Designing an antibody Fv against a Rothia BetR domain protein

The target is the transcription regulator BetR N-terminal domain-containing protein from Rothia, possibly just one domain of it: MYFMNTGRSISVEVGMNVRAELARSGQTIAAAATALNMSAPAFRRRLKGQVPFNVAELKEIQRITGTPFSDLVKVTEKAIAV

The starting Fv, numbered sequentially along each chain, is: VH: QVQLQQSGAELVRPGTSVKISCKASGYDATDSWIGWVKQRPGHGLEWIGDIYPGEGKINYNEKFKGKATLTADTSSSTAYMQLSSLTSEDSAVYFCATNIVYTQYWGQGTTLTVSS VL: DIQMTQSSSSFSVSLGDRTTITCKASEDVSNRLAWFQQKPGNAPRLLISGASILRTGVPSRFSGSGSGKDYTLSITSLQTEDVATYYCQQFEKKPRTFGGGTKLEIK

A model of the two together, with the target as the first chain:
């Protein structure tokens, strides 16, 4: 699978999930950032995984997008093999 | 205070075009997606497409490509949908709608009647 | 396109009773499922998104459940203002698609 550590951090994967669910639900990055009381650049840093989303922020994103919370925090199965 | 106000009912002949407007007030339409929905008796609700004027992005249901054209005028906070080559199958109520964070707002609907 | 089927076109229900409305998708929509209420002459009103997430201002007697392809809207203690047509909508894949609607009537 991956012998080199090219895996994404959990923060990067959560950020990717959030971006996908905003698109799926017809919500803009600007509107979501405003709802979380942050600037669009601060929100984009979270979408890139440079800063993690906290739990309160993810619960609000769940309300905005109509996405199950488990799908927002889902990590890639490839990164974990037993 | 947020309101989407649509243009009035239209009675038109087949083969013509019509342009339905959706004016946002209490909110700047350039900061949201404006979606369009068609409703005919017996055919339910159909999503036509949506437009994000602030970034010039448009999505169409493939079924409505060539039929519907979505535009927006940012200076007047108004979205438009033009329907071309009208037939009786285009007779319907058309709605615009938007999501503003936690709340979804809808226009009042525009009834289009295409009559020979 | 994902087909959404509401098998019942109408129900007659007594005031105060519990009723359920079902919606079946032609493929897994992973809880990207919304429920709308529409009264004659009015636009649809979003009640529930994410299969079970109640929207602000919607009475708590409304609830949603389901997963995969099968979803349910429940109304407990039916009120007169709940007489309407109810639509499901999937937003898993574009184009978004709606069910055919289920009309609730009072006996």
């Amino acid at each position: 699978m991956y012998f080199m550590n090219t895996g994404r951090s959990i923060s990067v994967e959560v950020g990717m999930n959030v971006r996908a669910e905003l698109a799926r639900s017809g919500q803009t990055i600007a509107a979501a950032a405003t709802a979380l009381n942050m600037s669009a650049p601060a929100f984009r840093r979270r979408l890139k995984g440079q800063v993690p989303f906290n739990v309160a922020e993810l619960k609000e994103i769940q309300r905005i997008t109509g996405t199950p919370f488990s799908d927002l925090v889902k990590v890639t199965e490839k990164a974990i093999a037993v | 205070q947020v309101q989407l106000q649509q243009s009035g009912a239209e009675l038109v002949r087949p083969g013509t075009s019509v342009k339905i407007s959706c004016k946002a007030s209490g909110y700047d339409a350039t900061d949201s997606w404006i979606g369009w929905v068609k409703q005919r008796p017996g055919h339910g609700l159909e999503w036509i497409g949506d437009i994000y004027p602030g970034e010039g992005k448009i999505n169409y249901n493939e079924k409505f490509k060539g039929k519907a054209t979505l535009t927006a005028d940012t200076s007047s906070s108004t979205a438009y949908m033009q329907l071309s080559s009208l037939t009786s199958e285009d007779s319907a109520v058309y709605f615009c709608a938007t999501n503003i964070v936690y709340t979804q707002y809808w226009g009042q609907g525009t009834t289009l009647t295409v009559s020979s | 396109d994902i087909q959404m089927t509401q098998s019942s076109s109408s129900f007659s229900v007594s005031l105060g009773d519990r009723t359920t409305i079902t919606c079946k998708a032609s493929e897994d929509v992973s809880n990207r499922l919304a429920w709308f209420q529409q009264k004659p002459g009015n636009a649809p009103r979003l009640l529930i998104s994410g299969a079970s997430i109640l929207r602000t201002g919607v009475p708590s007697r409304f609830s949603g459940s389901g997963s995969g392809k099968d979803y349910t809207l429940s109304i407990t203690s039916l009120q007169t203002e709940d007489v309407a047509t109810y639509y499901c909508q999937q937003f898993e894949k574009k184009p978004r698609t709606f069910g055919g609607g289920t009309k609730l009537e009072i006996k």

All structures and binding effects here are computed predictions, and none is an experimental finding.

Trial 1. Light-chain F91W enlarges a CDR-L3 phenylalanine that rests against Arg24, in a target helix. Introduce it and what you get is no real shift in predicted binding. The tryptophan keeps Arg24 and also reaches the target's Ser25 and Gly66, so there seems to be room for a bigger ring but little reward. The starting design remains the current lead.

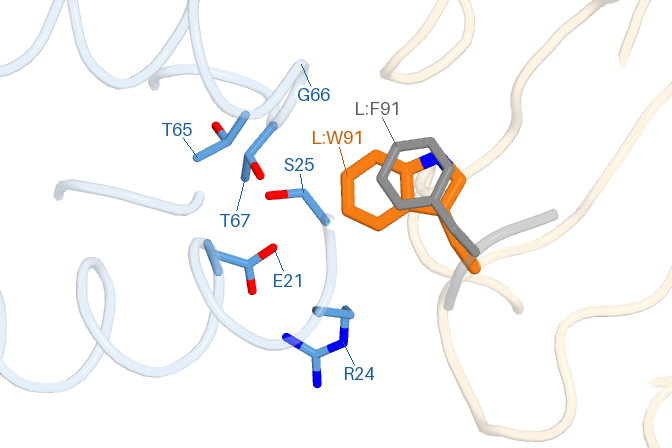
Light-chain F91W with Arg24, Ser25 and Gly66 of the target, showing the old side chain in gray, the new one in orange and target residues in blue. Only one of the repeated predictions is pictured each time, with dashes for its possible hydrogen bonds; the description keeps to bonds found in a majority of the models.

Trial 2. Light-chain N31T replaces a CDR-L1 asparagine lying against Pro68, in a target loop. Predicted affinity stays about the same. The threonine only grazes the target's Pro68 and Asp71, while heavy-chain Tyr102 picks up a packing contact with target Glu60. Neither small polar residue appears to offer much at position 31, and asparagine stays.

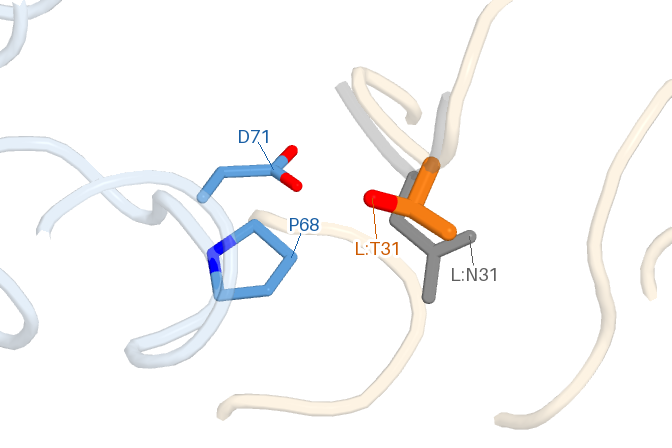
Light-chain N31T beside the target's Pro68 and Asp71.

Trial 3. Light-chain N31Y puts an aromatic ring in place of that same asparagine next to the target's Pro68. This form is predicted to perform better than the current lead. The partner is still Pro68, but aromatic faces stack well on proline, so the contact has probably improved in quality. The swap is carried forward.

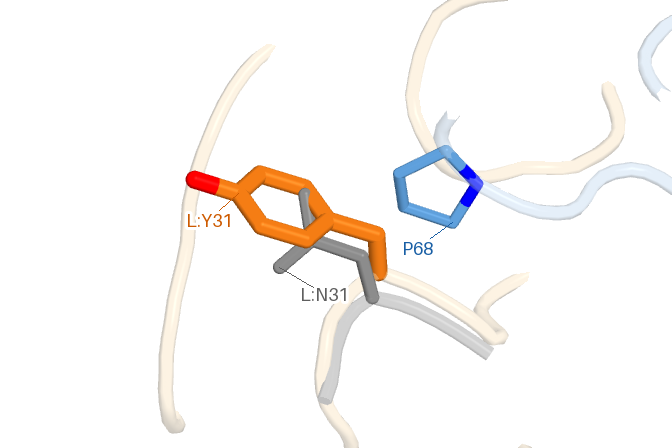
Light-chain N31Y next to the target's Pro68.

Trial 4. Light-chain G50S adds a side chain to a CDR-L2 glycine whose backbone hydrogen-bonds to that of target Gly66. With it, the binder is predicted to hold the target far less firmly, and no reliable binding geometry emerges. The backbones presumably come too close to admit even a serine. Glycine stays.

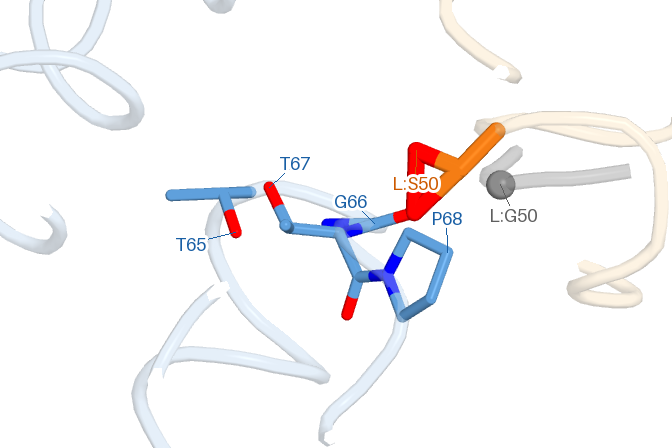
Light-chain G50S with the target's Thr65 through Pro68.

Trial 5. Light-chain R32K changes a CDR-L1 arginine that salt-bridges the target's Glu21 and Asp71 and lies against Asp71 and the like-charged Arg24. The swap is worth a look, because it keeps the charge yet severely impairs predicted binding. The complex cannot be modelled with confidence. Lysine's compact amine probably cannot span the acids as the broad guanidinium does, and the lead is unchanged.

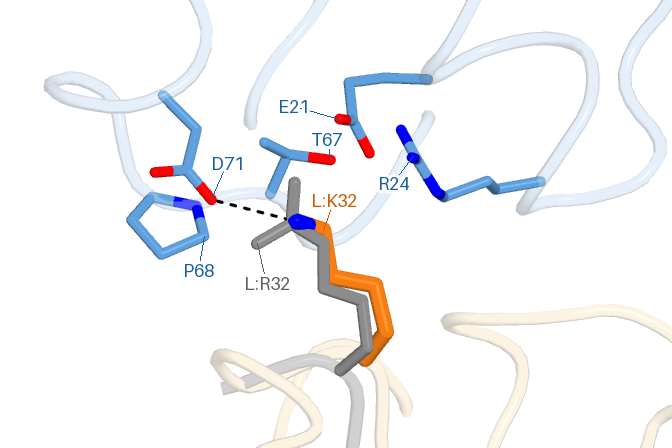
Light-chain R32K among the target's Glu21, Arg24 and Asp71.

Trial 6. Light-chain F91Y adds a hydroxyl to the ring that sits against target Arg24. Here predicted binding is essentially unaffected. Tyrosine keeps that contact and hydrogen-bonds to the backbone of target Gly66, a bond that may only repay the cost of taking those groups out of water. Phenylalanine stays.

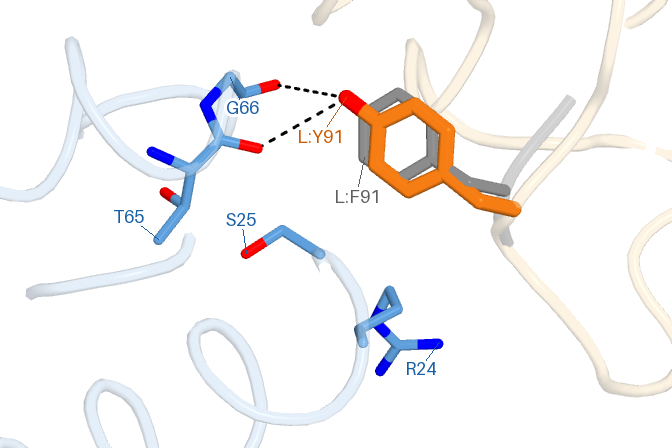
Light-chain F91Y with the target's Arg24, Ser25, Thr65 and Gly66.

Trial 7. Light-chain R32Q puts a neutral amide in place of the arginine bridging the target's Glu21 and Asp71. Introduce it and you get a steep decline in predicted binding, with no dependable placement of the Fv. Glutamine is shorter and cannot form salt bridges. Taken with lysine, it suggests that arginine's charge and shape both matter, and arginine is retained.

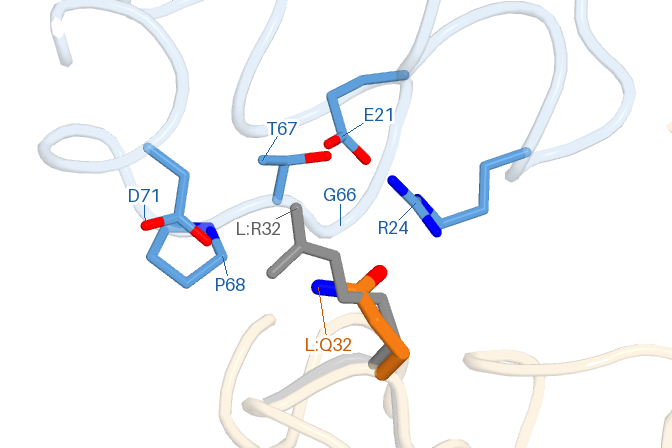
Light-chain R32Q, laid onto the earlier design's pose, with the target's Glu21, Arg24 and Asp71.

Trial 8. Light-chain F91G removes the side chain that meets target Arg24. Predicted affinity goes down sharply, and the model finds no convincing complex. Losing the ring likely leaves a hollow beside the arginine, and glycine may also loosen CDR-L3. The swap is dropped.

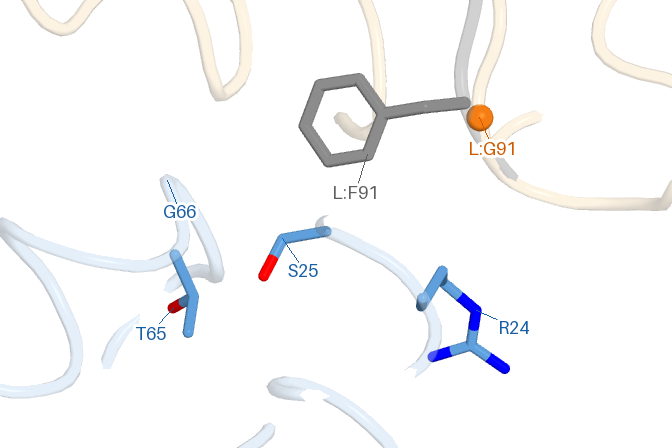
Light-chain F91G near the target's Arg24, Ser25, Thr65 and Gly66.

Trial 9. Heavy-chain V101D alters a CDR-H3 valine that touches the target's helical Ala31, Ala35 and Ile64 and hydrogen-bonds through its backbone to target Gln27. The aspartate form is predicted to perform far worse than the current lead, and its position on the target is uncertain. A carboxylate would probably shed water on this nonpolar patch without finding a compensating charge. The lead stands.

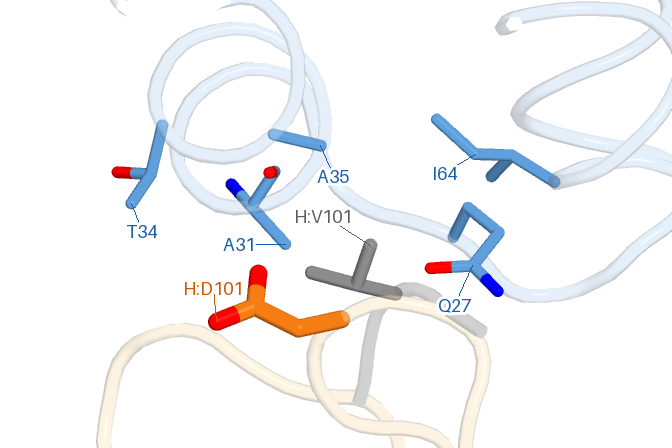
Heavy-chain V101D, laid onto the earlier design's pose, with the target's Gln27, Ala31, Ala35 and Ile64.

Trial 10. Light-chain G50T puts a branched side chain where glycine pairs backbone to backbone with target Gly66. With threonine, the binder's predicted hold is far weaker, and no trustworthy arrangement is found. As with serine, the simplest reading is a lack of room, though a backbone conformation that needs glycine would also fit. Glycine is kept.

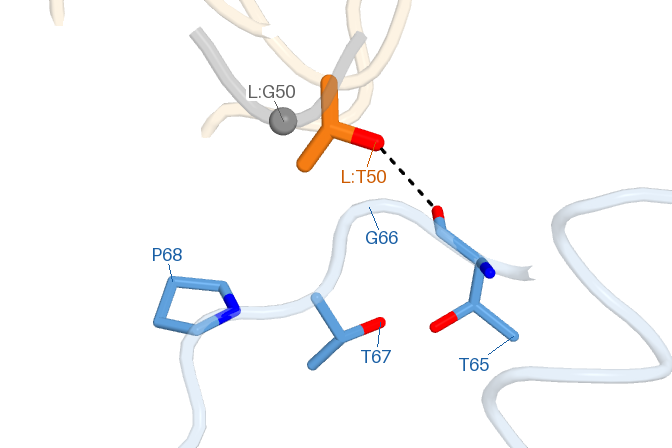
Light-chain G50T alongside the target's Thr65 through Pro68.

Trial 11. Heavy-chain Y52R replaces a CDR-H2 tyrosine leaning on Thr28, in a target loop. What is worth noting is that it impairs predicted binding. Arginine still touches Thr28, so the contacts alone do not explain the loss. Perhaps a flexible, charged chain covers the threonine less well than a rigid ring. Tyrosine stays.

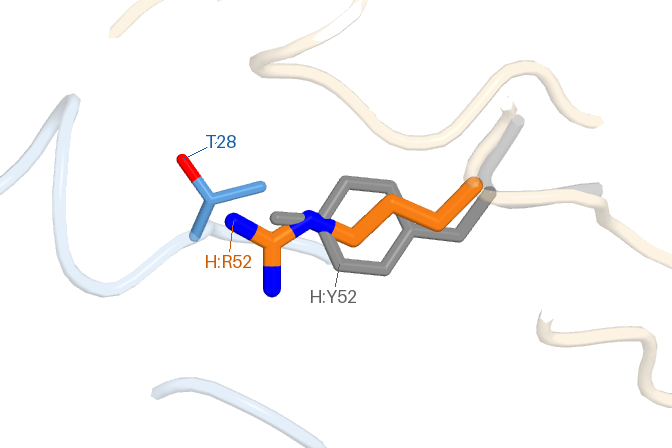
Heavy-chain Y52R against the target's Thr28.

Trial 12. Light-chain E92Y replaces a CDR-L3 glutamate that holds target Arg24 through a salt bridge and a backbone hydrogen bond. In this case predicted binding improves. The backbone bond survives, and the salt bridge gives way to tyrosine packing against Arg24. An ion pair in competition with water can be worth little, and a ring laid along the arginine plausibly offers more. Tyr92 joins Tyr31 in the current lead.

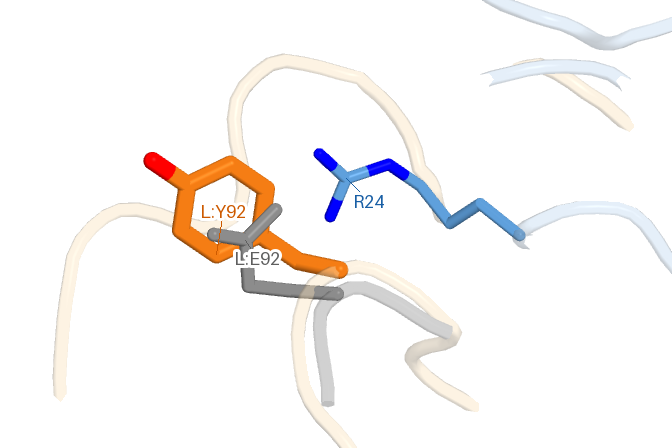
Light-chain E92Y with the target's Arg24.

Trial 13. Heavy-chain V101A trims the valine that contacts the target's Ala31, Ala35 and Ile64 and makes a backbone bond to its Gln27. Introduce it and what you get is a large improvement in predicted binding. Alanine keeps Gln27 and Ile64 but gives up the target alanines, while heavy-chain Asp31 in CDR-H1 now meets target Ala30. Valine may have been a little too bulky, with a methyl letting the heavy chain settle closer while staying nonpolar. The swap is carried forward.

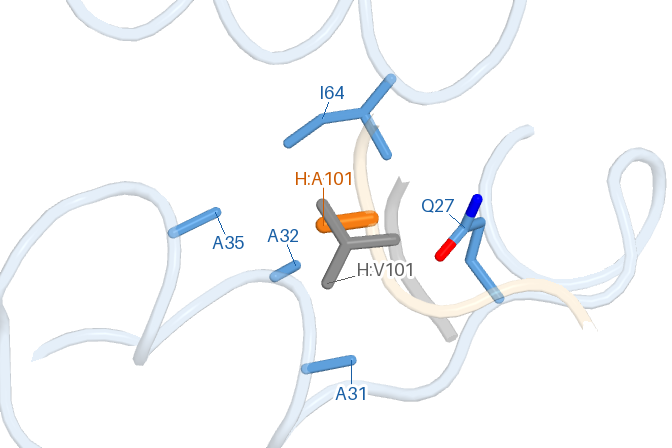
Heavy-chain V101A with the target's Gln27, Ala31, Ala35 and Ile64.

Trial 14. Light-chain R96L replaces a CDR-L3 arginine that hydrogen-bonds to the backbone of the target's Arg24 and Ser25. Predicted affinity goes down. Leucine makes no lasting contact with the target, presumably because it lacks both the reach and the donors to serve the carbonyls at this helix end. Arginine stays.

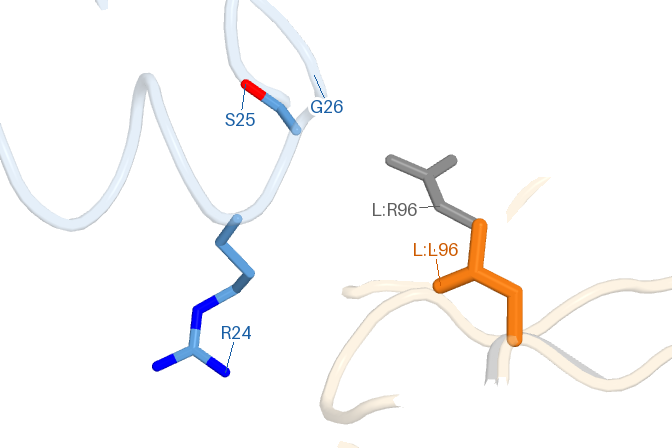
Light-chain R96L near the target's Arg24, Ser25 and Gly26.

Trial 15. Light-chain F91A cuts the ring beside target Arg24 back to a methyl. This form is predicted to perform worse than the current lead. Alanine hardly reaches Arg24, which suggests that the lost packing is the cost. The drop is milder than with glycine, although that was tried on an earlier lead. The swap is set aside.

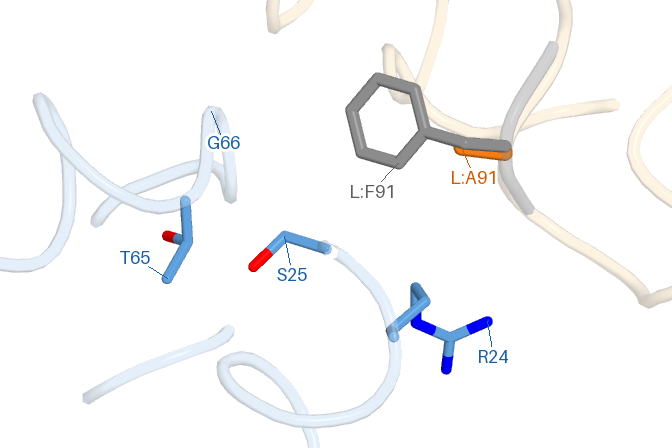
Light-chain F91A with the target's Arg24, Ser25, Thr65 and Gly66.

Trial 16. Light-chain F91R exchanges the same ring against target Arg24 for a long, positive side chain. With it, the binder is predicted to hold the target less firmly. The new arginine only brushes Arg24, and like charges may keep them apart. Since only aromatic replacements matched phenylalanine, the ring seems to matter more than bulk alone. The lead is unchanged.

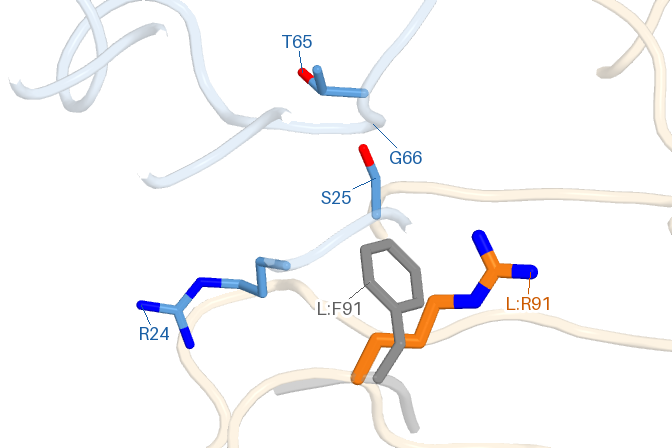
Light-chain F91R with the target's Arg24, Ser25, Thr65 and Gly66.

The best design overall carries light-chain N31Y + E92Y and heavy-chain V101A. It has a confidently modelled interface and is predicted to bind far better than the start: VH: QVQLQQSGAELVRPGTSVKISCKASGYDATDSWIGWVKQRPGHGLEWIGDIYPGEGKINYNEKFKGKATLTADTSSSTAYMQLSSLTSEDSAVYFCATNIAYTQYWGQGTTLTVSS VL: DIQMTQSSSSFSVSLGDRTTITCKASEDVSYRLAWFQQKPGNAPRLLISGASILRTGVPSRFSGSGSGKDYTLSITSLQTEDVATYYCQQFYKKPRTFGGGTKLEIK

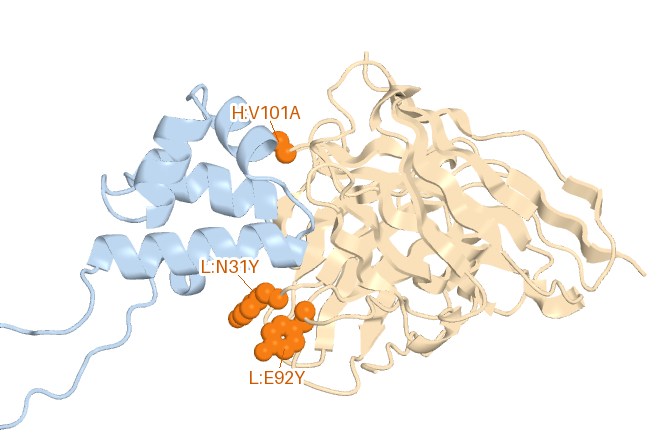
The whole final complex, with the target in pale blue, the binder in pale orange and the side chains that differ from the start as orange spheres.

Around the target's Arg24, the predictions favor aromatic rings at light-chain 91 and 92. Phenylalanine, tyrosine and tryptophan serve about equally at 91, and tyrosine beats glutamate at 92. They also favor arginine at light-chain 32 for the target's Glu21 and Asp71, and at light-chain 96 for the backbone of its Arg24 and Ser25. Tyrosine is preferred at light-chain 31 against target Pro68, and at heavy-chain 52 against target Thr28. Other sites call for very little side chain: glycine at light-chain 50 opposite target Gly66, and alanine at heavy-chain 101 against target Ile64.

Further modelled contacts were never tested by a swap. Heavy-chain Asp31, Trp33 and Asn99 line the target's stretch from Ser25 to Ala30, and heavy-chain Tyr102 meets its Ala35, Glu60, Arg63 and Ile64. Light-chain Ile53 touches the target's Gln62 and Gly66, and light-chain Arg55 bonds to the backbone of its Arg63.

On the light chain, the predictions argue against adding a side chain at 50, giving up the ring at 91, or replacing the arginines at 32 and 96, even with lysine in the case of 32. On the heavy chain, they argue against arginine at 52 and an acid at 101.